# A helical minibinder against a Bacteroides DUF1573 domain-containing protein

The starting design was a 91-residue minibinder that laid two helices across the strands and neighbouring loops of its target, a DUF1573 domain-containing protein from Bacteroides.

Target sequence: MTEVGMDATSVTLGSFDWHKEQKATFTLKNTGGSPLVIQDVTTSYGCTTVSYSKEPAQPGKEITLEAVYKAEHPEHFSKTVTVYCNTASSPIRLSLSGDAK

Starting design: SNNSHLSLLDVRLFLMQMMKIFREMVKIKNQELRAAEKLAKKGSKEGKAEAKQIRKEIPEHTATMKQKIKDFLKTLSKKQQKVFEAAVKAQ

This is the structural model for those sequences.
């Protein structure tokens, strides 16, 4: 088990054209003494897909998680990305929000 | 092979940690499923679609966990594998 640090756990995309795909990046830094491993990631329903490295991050290294949001119509949205990993803070809840117009 | 030096206790502790994390994920997803089903009963199309997605997602995450267990097993000695397999069946 290790520890994780993050500069931001919430990303606000503002207003954007709903026809255009949006990307957000979350960085998990291993601040502990053991390898950091993401065991699984889940998302709230609708329009969001997530990619991340399955390789362990050694102490002092990082894992980047990329969330891609594609609206199906104009909407205000708030989505949760939940990260399950080998830290006491797991599950880590991340937030992605904005206005697709 | 890479983990053949681990004690039998360490092998069990690793499995317990993996299973704890997996059970937490399943618990959270089942809570979301029950909430989505309540909204679907009230006529919510979004609730119905969410419930359908969660019912599909849980088996997919379960298959991923089973693969992680198999991958870990491959790094163990035969003696460690017997202990690990017994611990998995006891879960």
């Amino acid at each position: 088990m290790t520890e994780v640090g993050m500069d931001a756990t919430s990303v606000t995309l503002g207003s954007f054209d709903w026809h255009k795909e949006q990307k957000a990046t979350f960085t998990l830094k291993n601040t502990g003494g053991s390898p950091l491993v993401i065991q699984d990631v889940t998302t709230s329903y609708g329009c969001t897909t997530v990619s991340y490295s399955k390789e362990p991050a050694q102490p002092g290294k990082e894992i980047t998680l990329e969330a891609v949001y594609k609206a199906e119509h104009p909407e205000h949205f708030s989505k949760t990305v939940t990260v399950y990993c080998n830290t006491a803070s797991s599950p880590i809840r991340l937030s992605l929000s904005g206005d697709a117009k | 092979s890479n983990n053949s030096h681990l004690s039998l206790l360490d092998v069990r502790l690793f499995l317990m940690q993996m299973m704890k994390i997996f059970r937490e994920m399943v618990k959270i997803k089942n809570q979301e499923l029950r909430a989505a089903e309540k909204l679907a009963k009230k006529g919510s199309k979004e609730g119905k679609a969410e419930a359908k997605q969660i019912r599909k997602e849980i088996p997919e995450h379960t298959a991923t966990m089973k693969q992680k267990i198999k991958d870990f097993l491959k790094t163990l000695s035969k003696k460690q594998q017997k202990v690990f397999e017994a611990a998995v069946k006891a879960q």

On the binder's first helix, Met18 made a backbone hydrogen bond to target Gln39. Ile21, Met25 and Ile28 gathered around target Tyr84, Glu24 and Ile28 met target Pro91, and Lys29 reached target Thr42 and Thr43. On the second helix, Ala49, Glu50 and Gln53 lay against target Tyr45, His61 hydrogen-bonded to target Asp40, and Lys68 rested on target Gln39.

All structures and outcomes were computed rather than measured, with each replacement judged by its predicted effect on the interface. Every candidate was made from the best binder so far, called the current lead, and compared with it.

## 1. I21Y + E50V + H61V

This combination was predicted to be severely damaging. In the starting design, Ile21 had touched target Gln39 and Tyr84, Glu50 had met target Tyr45, and His61 had engaged target Asp40 and Thr42. Valine cannot reproduce histidine's side-chain hydrogen bond, and tyrosine needs more room than isoleucine. The candidate could not be placed reliably on the target, however, and no single replacement could be blamed.

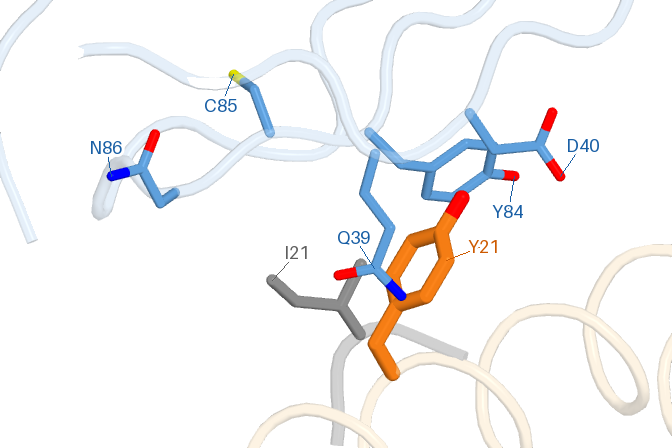
I21Y is overlaid on the earlier design's pose, with the old side chain in gray, the new one in orange, and target Gln39, Asp40, Tyr84, Cys85 and Asn86 in blue. Dashes in these pictures mark polar contacts in a single prediction; the text goes by what most predictions agree on, which may be fewer bonds.

## 2. E24P

E24P brought a large predicted loss. Glu24 had leaned on target Pro91 from within the first helix, and the proline candidate had no dependable binding geometry. Proline lacks the amide hydrogen that helical hydrogen bonding requires, so it may have distorted a helix that carried several other contacts.

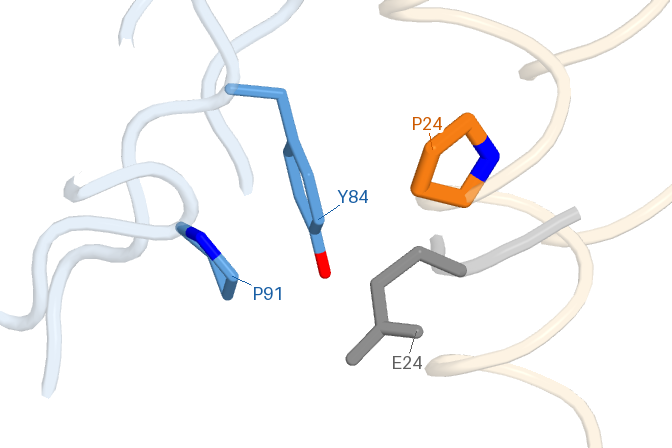
E24P is shown beside target Tyr84 and Pro91.

## 3. E50K

The charge reversal E50K was predicted to be strongly damaging. Glu50 had lain against target Tyr45, but with lysine the arrangement of the complex became uncertain. Because tyrosine is uncharged, that contact alone did not explain the result; a disturbed charge balance on the lysine-rich second helix was one possibility.

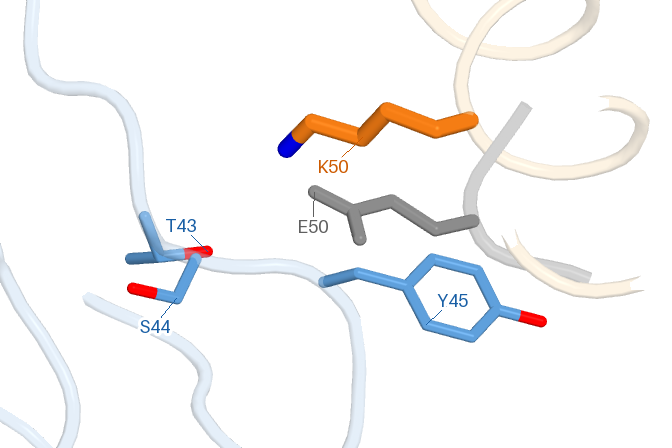
E50K appears with target Thr43, Ser44 and Tyr45.

## 4. K68T

K68T produced a large predicted gain and became the current lead. Lys68 had simply rested against target Gln39, whereas Thr68 kept that contact and added a hydrogen bond to the same residue's backbone. Threonine holds its hydroxyl close to the helix, which plausibly suited a near approach to the target strand.

The first helix adjusted too. Binder Phe14, Gln17 and Met18 gained packing against target Pro35, Met1 and Gln39, respectively. Binder Met25 and Lys29 left target Thr42, and Lys29 gave up its bond to the backbone of target Thr43.

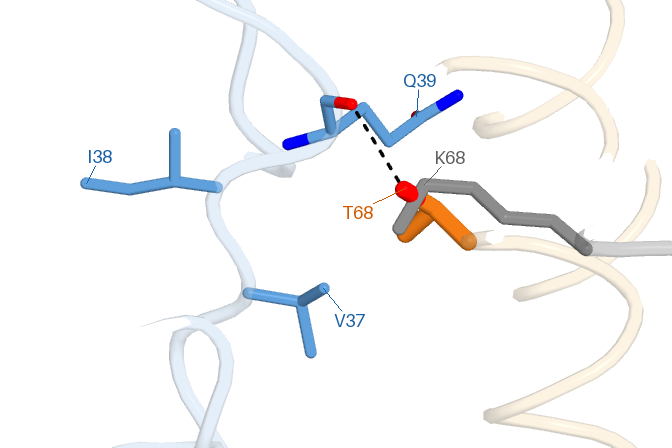
K68T is shown with target Val37, Ile38 and Gln39.

## 5. M25G

M25G was predicted to be damaging. Met25, on the first helix, had covered part of target Tyr84, which glycine scarcely reached. Binder His61 shifted from target Thr42 to Tyr84, and binder Ile28 picked up target Pro91, without making good the loss. Both the missing side chain and glycine's low helix propensity probably mattered.

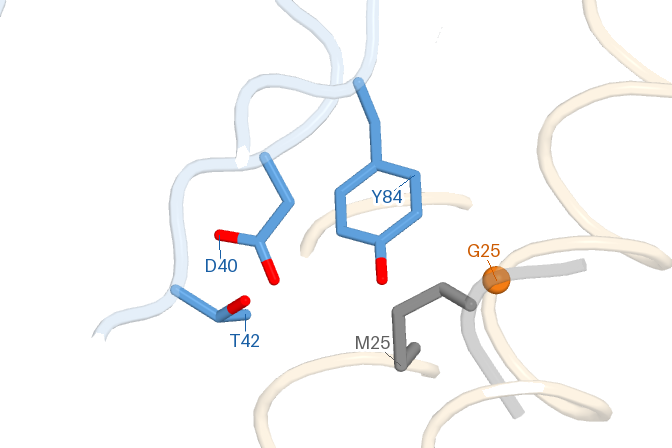
M25G is drawn near target Asp40, Thr42 and Tyr84.

## 6. M18T + H61K + M65H

Together these replacements gave a large predicted loss. Met18 had spanned target Val37 and Gln39, while Thr18 only grazed Gln39 and lacked the backbone hydrogen bond. Met65, on the second helix, had fitted against target Gln39, Asp40 and Tyr84, but His65 found no lasting partner. Lys61 formed a salt bridge with target Asp40 while losing target Thr42. The new charge pair apparently could not offset the lost packing, although the individual effects were not separable.

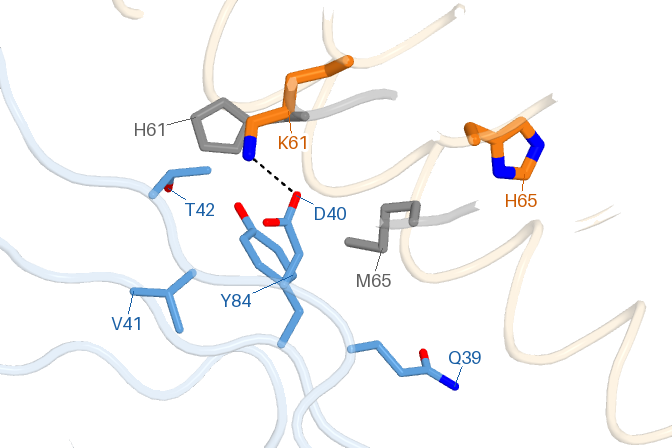
H61K and M65H are shown with target Gln39, Asp40, Val41, Thr42 and Tyr84.

## 7. E24R + M25Q + E46Q

This set was predicted to be highly damaging. In the current lead, Glu24 had brushed target Pro91, Met25 had lain on target Tyr84, and Glu46 had met target Tyr45. No trustworthy placement emerged for the candidate. It removed two negative charges, added a positive one and made a packing residue more polar, any of which might have contributed.

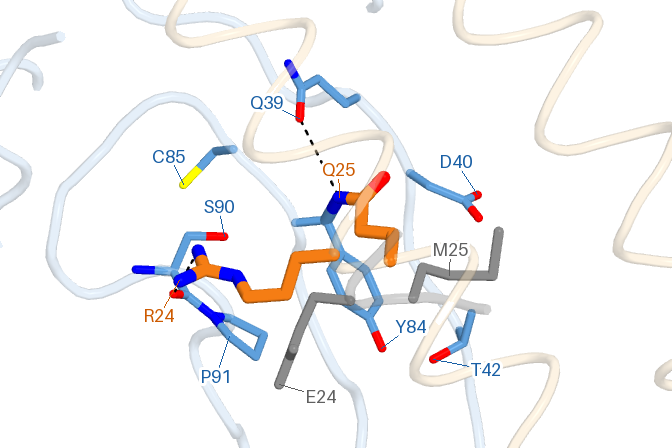
M25Q and E24R appear among target residues including Thr42, Tyr84, Ser90 and Pro91.

## 8. F14I

F14I was predicted to be tolerated, leaving the current lead in place. Phe14, on the first helix, had contacted target Pro35 and Asn86, whereas the smaller isoleucine made only a glancing contact with target Met1. The aromatic ring therefore seemed to contribute little despite lying at the interface.

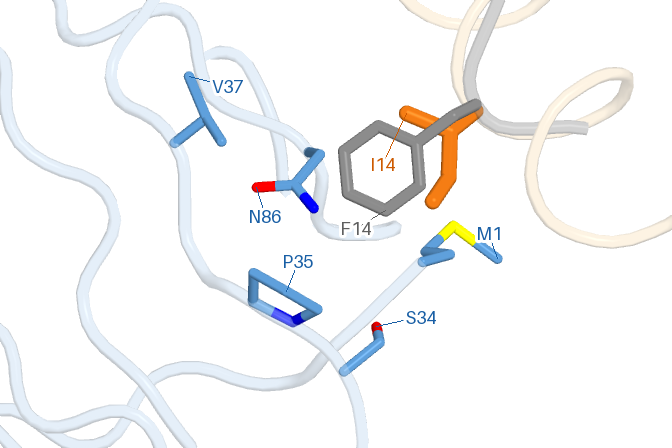
F14I is shown with target Met1, Ser34, Pro35, Val37 and Asn86.

## 9. H5S + A49K + T68N

A large predicted loss followed these replacements. Binder position 5, in a loop, had no persistent target contact before or after. Ala49 had sat against target Tyr45, which Lys49 hardly touched. Asn68 kept the hydrogen bond to the backbone of target Gln39 and added one to target Lys54, but lost threonine's packing on Gln39. A poorer fit at position 49 or 68 may have outweighed the extra bond.

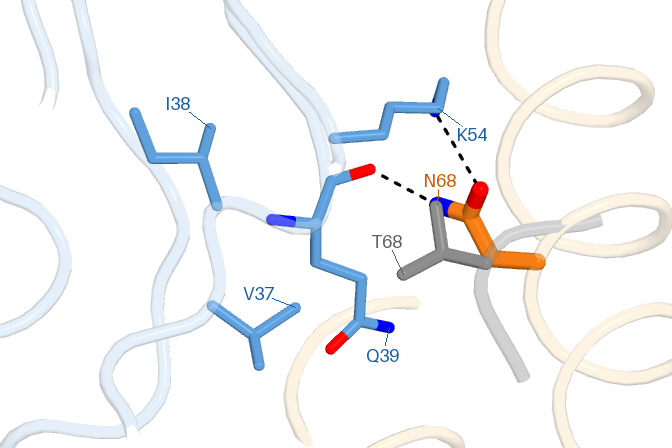
T68N is drawn beside target Val37, Ile38, Gln39 and Lys54.

## 10. H61N

H61N alone was predicted to be severely damaging. Asn61 still hydrogen-bonded to target Asp40, but no longer pressed against Asp40 and Thr42 as histidine had. This suggested that the imidazole ring mattered for the surface it covered as well as for its polar bond. It also fitted the losses in the combinations containing valine or lysine here.

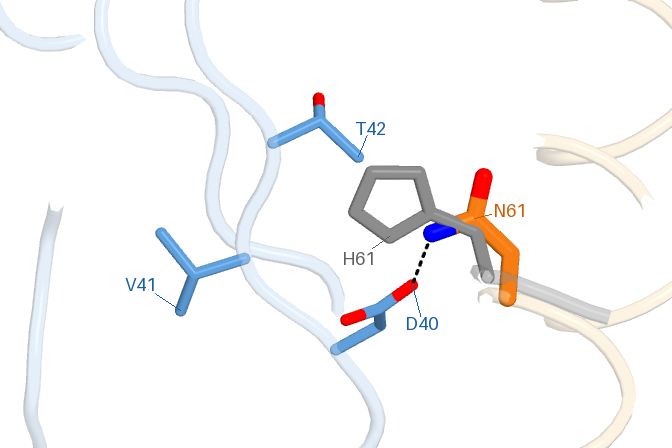
H61N is shown facing target Asp40, Val41 and Thr42.

## 11. M18K

M18K led to a large predicted loss. Met18 had lain across target Val37 and Gln39, with a backbone hydrogen bond to the latter, and the lysine candidate could not be positioned with confidence. Lysine is similarly long and flexible, so the likely difficulty was bringing a charge into a site suited to nonpolar packing.

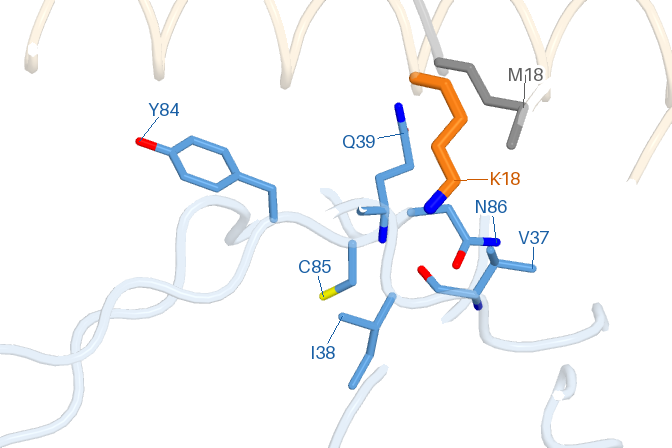
M18K is overlaid on the earlier design's pose, near target residues including Val37, Gln39, Tyr84 and Asn86.

## 12. I21Y

On its own, I21Y was predicted to be damaging. Ile21 had fitted against target Gln39 and Tyr84. Tyrosine kept Tyr84, reached target Ser90 and hydrogen-bonded to the backbone of target Thr87, but let go of Gln39. Binder Lys29 regained target Thr42 and Thr43, while binder Phe14 lost target Pro35. The bulky ring may have shifted the first helix at a cost greater than its new contacts repaid.

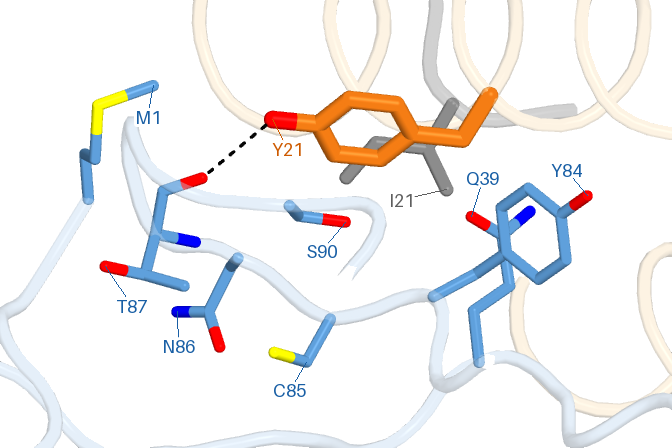
I21Y appears with target residues including Gln39, Tyr84, Thr87 and Ser90.

## 13. F14I + L15A + F22I

This trio was predicted to be advantageous, and all three replacements entered the current lead. Ile14 traded phenylalanine's contacts with target Pro35 and Asn86 for a faint one with target Met1. Position 15 had no stable target partner as leucine or alanine, and position 22 only skimmed target Gln39 in either form. Farther along the helix, Lys29 regained target Thr42.

Since F14I alone had been neutral, the gain presumably required one or both of the other replacements. The contacts offered little explanation, though smaller side chains might have let the first helix settle differently.

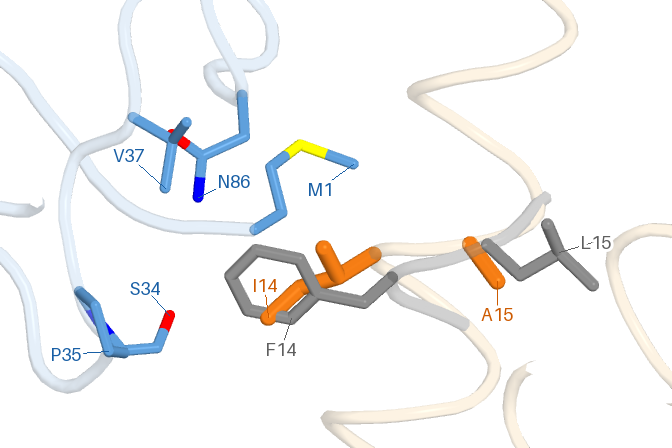
F14I and L15A are shown with target Met1, Ser34, Pro35, Val37 and Asn86.

## 14. Q31E

Q31E was predicted to be tolerated and was not carried forward. Neither glutamine nor glutamate at this first-helix position made sustained contact with the target, which probably explained why the added charge mattered so little.

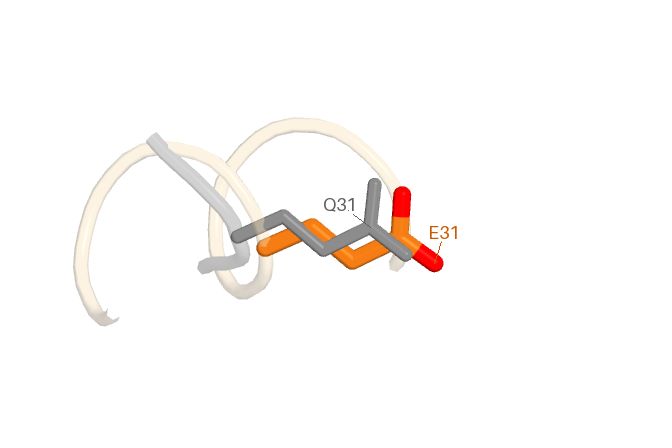
Q31E is shown with no target residue close enough to be drawn.

## 15. I21N

I21N yielded a predicted gain and became the current lead. Ile21 had made only packing contacts, with target Gln39, Tyr84 and Cys85. Asn21 stayed against Tyr84 while hydrogen-bonding to target Gln39, Ser90 and the backbone of Cys85. Elsewhere, binder Leu13 met target Met1, Ile14 met target Asn86, and Met65 gained a backbone hydrogen bond to target Gln39. Binder Asn3 lost its bond to target Gln58, and Ile28 left target Tyr84.

A compact amide, able both to donate and to accept hydrogen bonds, apparently satisfied polar groups that isoleucine could not. Tyrosine had also offered a hydrogen bond, but with far more bulk and at the expense of the Gln39 contact.

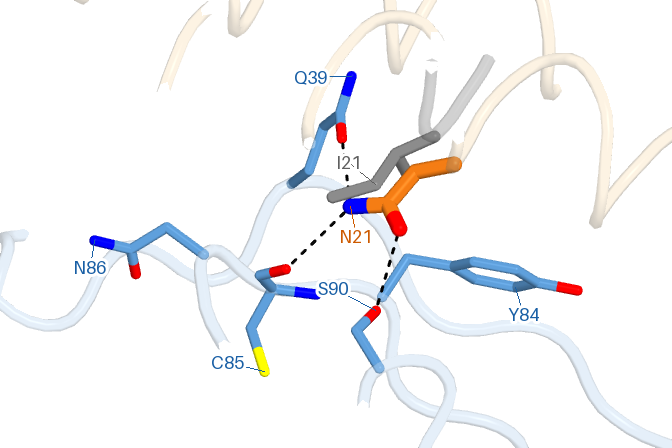
I21N is drawn among target Gln39, Tyr84, Cys85, Asn86 and Ser90.

## 16. I14V + K66Q + I69M

These replacements were predicted to be tolerated, and the current lead stood. Val14 kept isoleucine's contact with target Asn86 and added target Met1. On the second helix, position 66 remained without a regular partner and position 69 stayed at the fringe of target Gln39. Binder Leu6, Gln17 and Met18 lost packing on target Pro35, Asn86 and Val37, respectively, with no evident net cost.

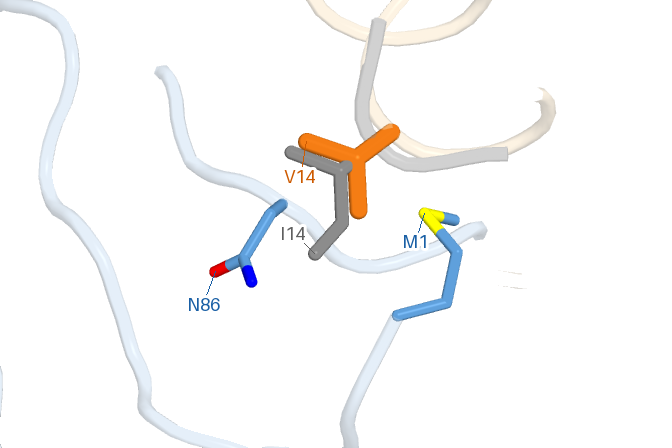
I14V is shown beside target Met1 and Asn86.

## 17. M16A

M16A brought neither a predicted gain nor a loss and was not kept. Neither residue engaged the target consistently from this first-helix site. Unlike the nearby Met18, this methionine appeared dispensable for recognition.

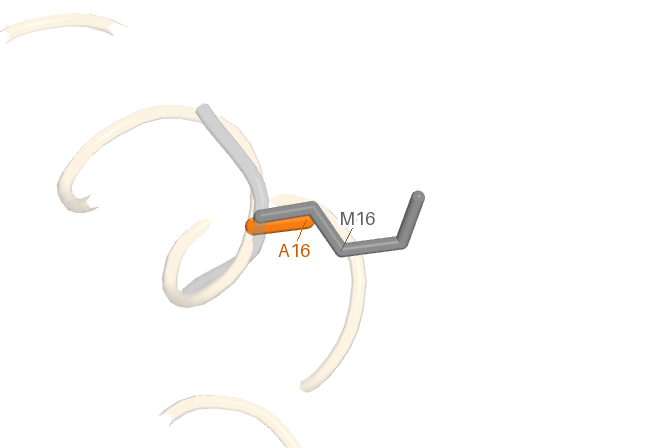
M16A appears without target residues, none being near enough to draw.

## 18. S1T

S1T was predicted to be tolerated, so the current lead was unchanged. Ser1 had just reached target Pro56. Thr1 settled against it and hydrogen-bonded to target Glu55, while binder Glu24 gained contact with target Pro91. Contacts made by a chain end may have been worth little because such segments tend to be mobile.

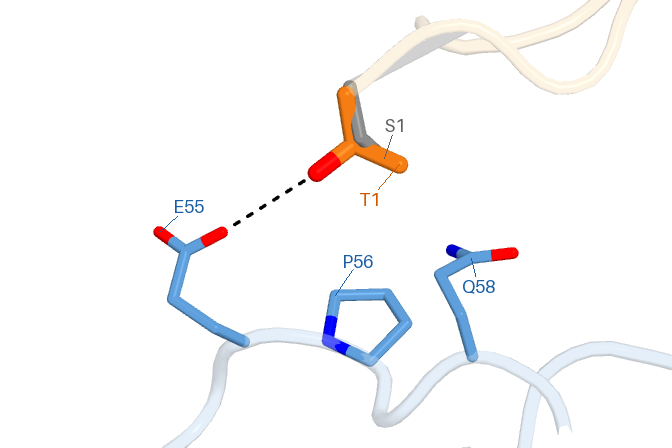
S1T is shown with target Glu55, Pro56 and Gln58.

## 19. M25H

M25H was predicted to be tolerated but did not displace the current lead. Histidine lay against target Tyr84 as methionine had, while binder Ile14 gained target Met1 and Lys29 lost target Thr42. Set beside the loss with glycine, this suggested that position 25 needed enough side chain to cover the tyrosine, with some latitude in its chemistry.

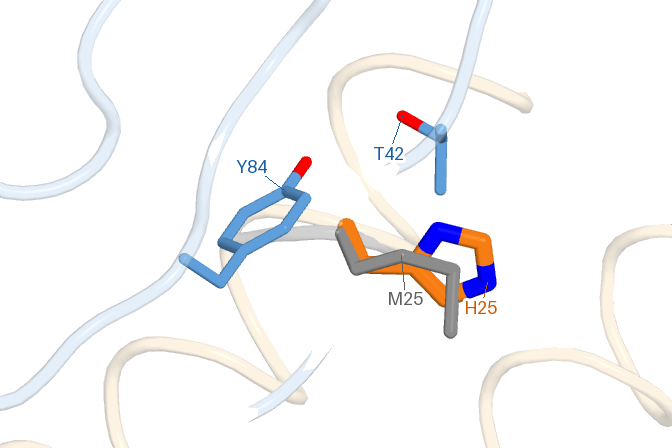
M25H is drawn next to target Thr42 and Tyr84.

## The final design

The best design was candidate 15, which carried F14I + L15A + I21N + F22I + K68T. It showed a large predicted gain over the start, and its interface was modelled with confidence.

Final sequence: SNNSHLSLLDVRLIAMQMMKNIREMVKIKNQELRAAEKLAKKGSKEGKAEAKQIRKEIPEHTATMKQTIKDFLKTLSKKQQKVFEAAVKAQ

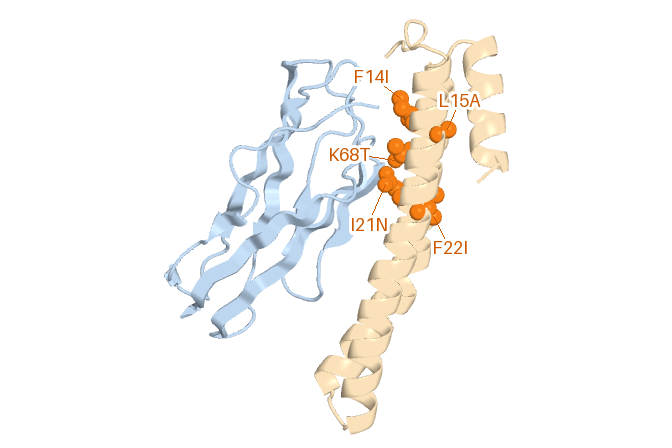
The whole final complex is shown with the target in pale blue, the binder in pale orange, and the side chains that differ from the start as orange spheres.

## What the predictions favored

The modelled interface centred on target Gln39, Asp40 and Tyr84. The predictions favored compact polar side chains that combined hydrogen bonding with close packing: threonine at binder position 68 against target Gln39, and asparagine at position 21 among target Gln39, Tyr84, Cys85 and Ser90. At position 61 they favored histidine, which bonded to target Asp40 while also covering target Thr42.

Around these, the preferred binder kept methionine at position 18 over target Val37 and Gln39, and methionine or histidine at position 25 against target Tyr84. Glu50 was best retained beside target Tyr45. Binder Met65 and Ala49 also seemed worth keeping, although they were changed only in combinations. Smaller nonpolar residues at positions 14, 15 and 22 were favored as a group, while positions 1, 16 and 31 were indifferent to the replacements tried.

The predictions disfavored proline at position 24, glycine at 25, lysine at 18 or 50, tyrosine at 21 and asparagine at 61. At the centre of this interface, a hydrogen bond or salt bridge generally did not suffice when the packing around it was lost.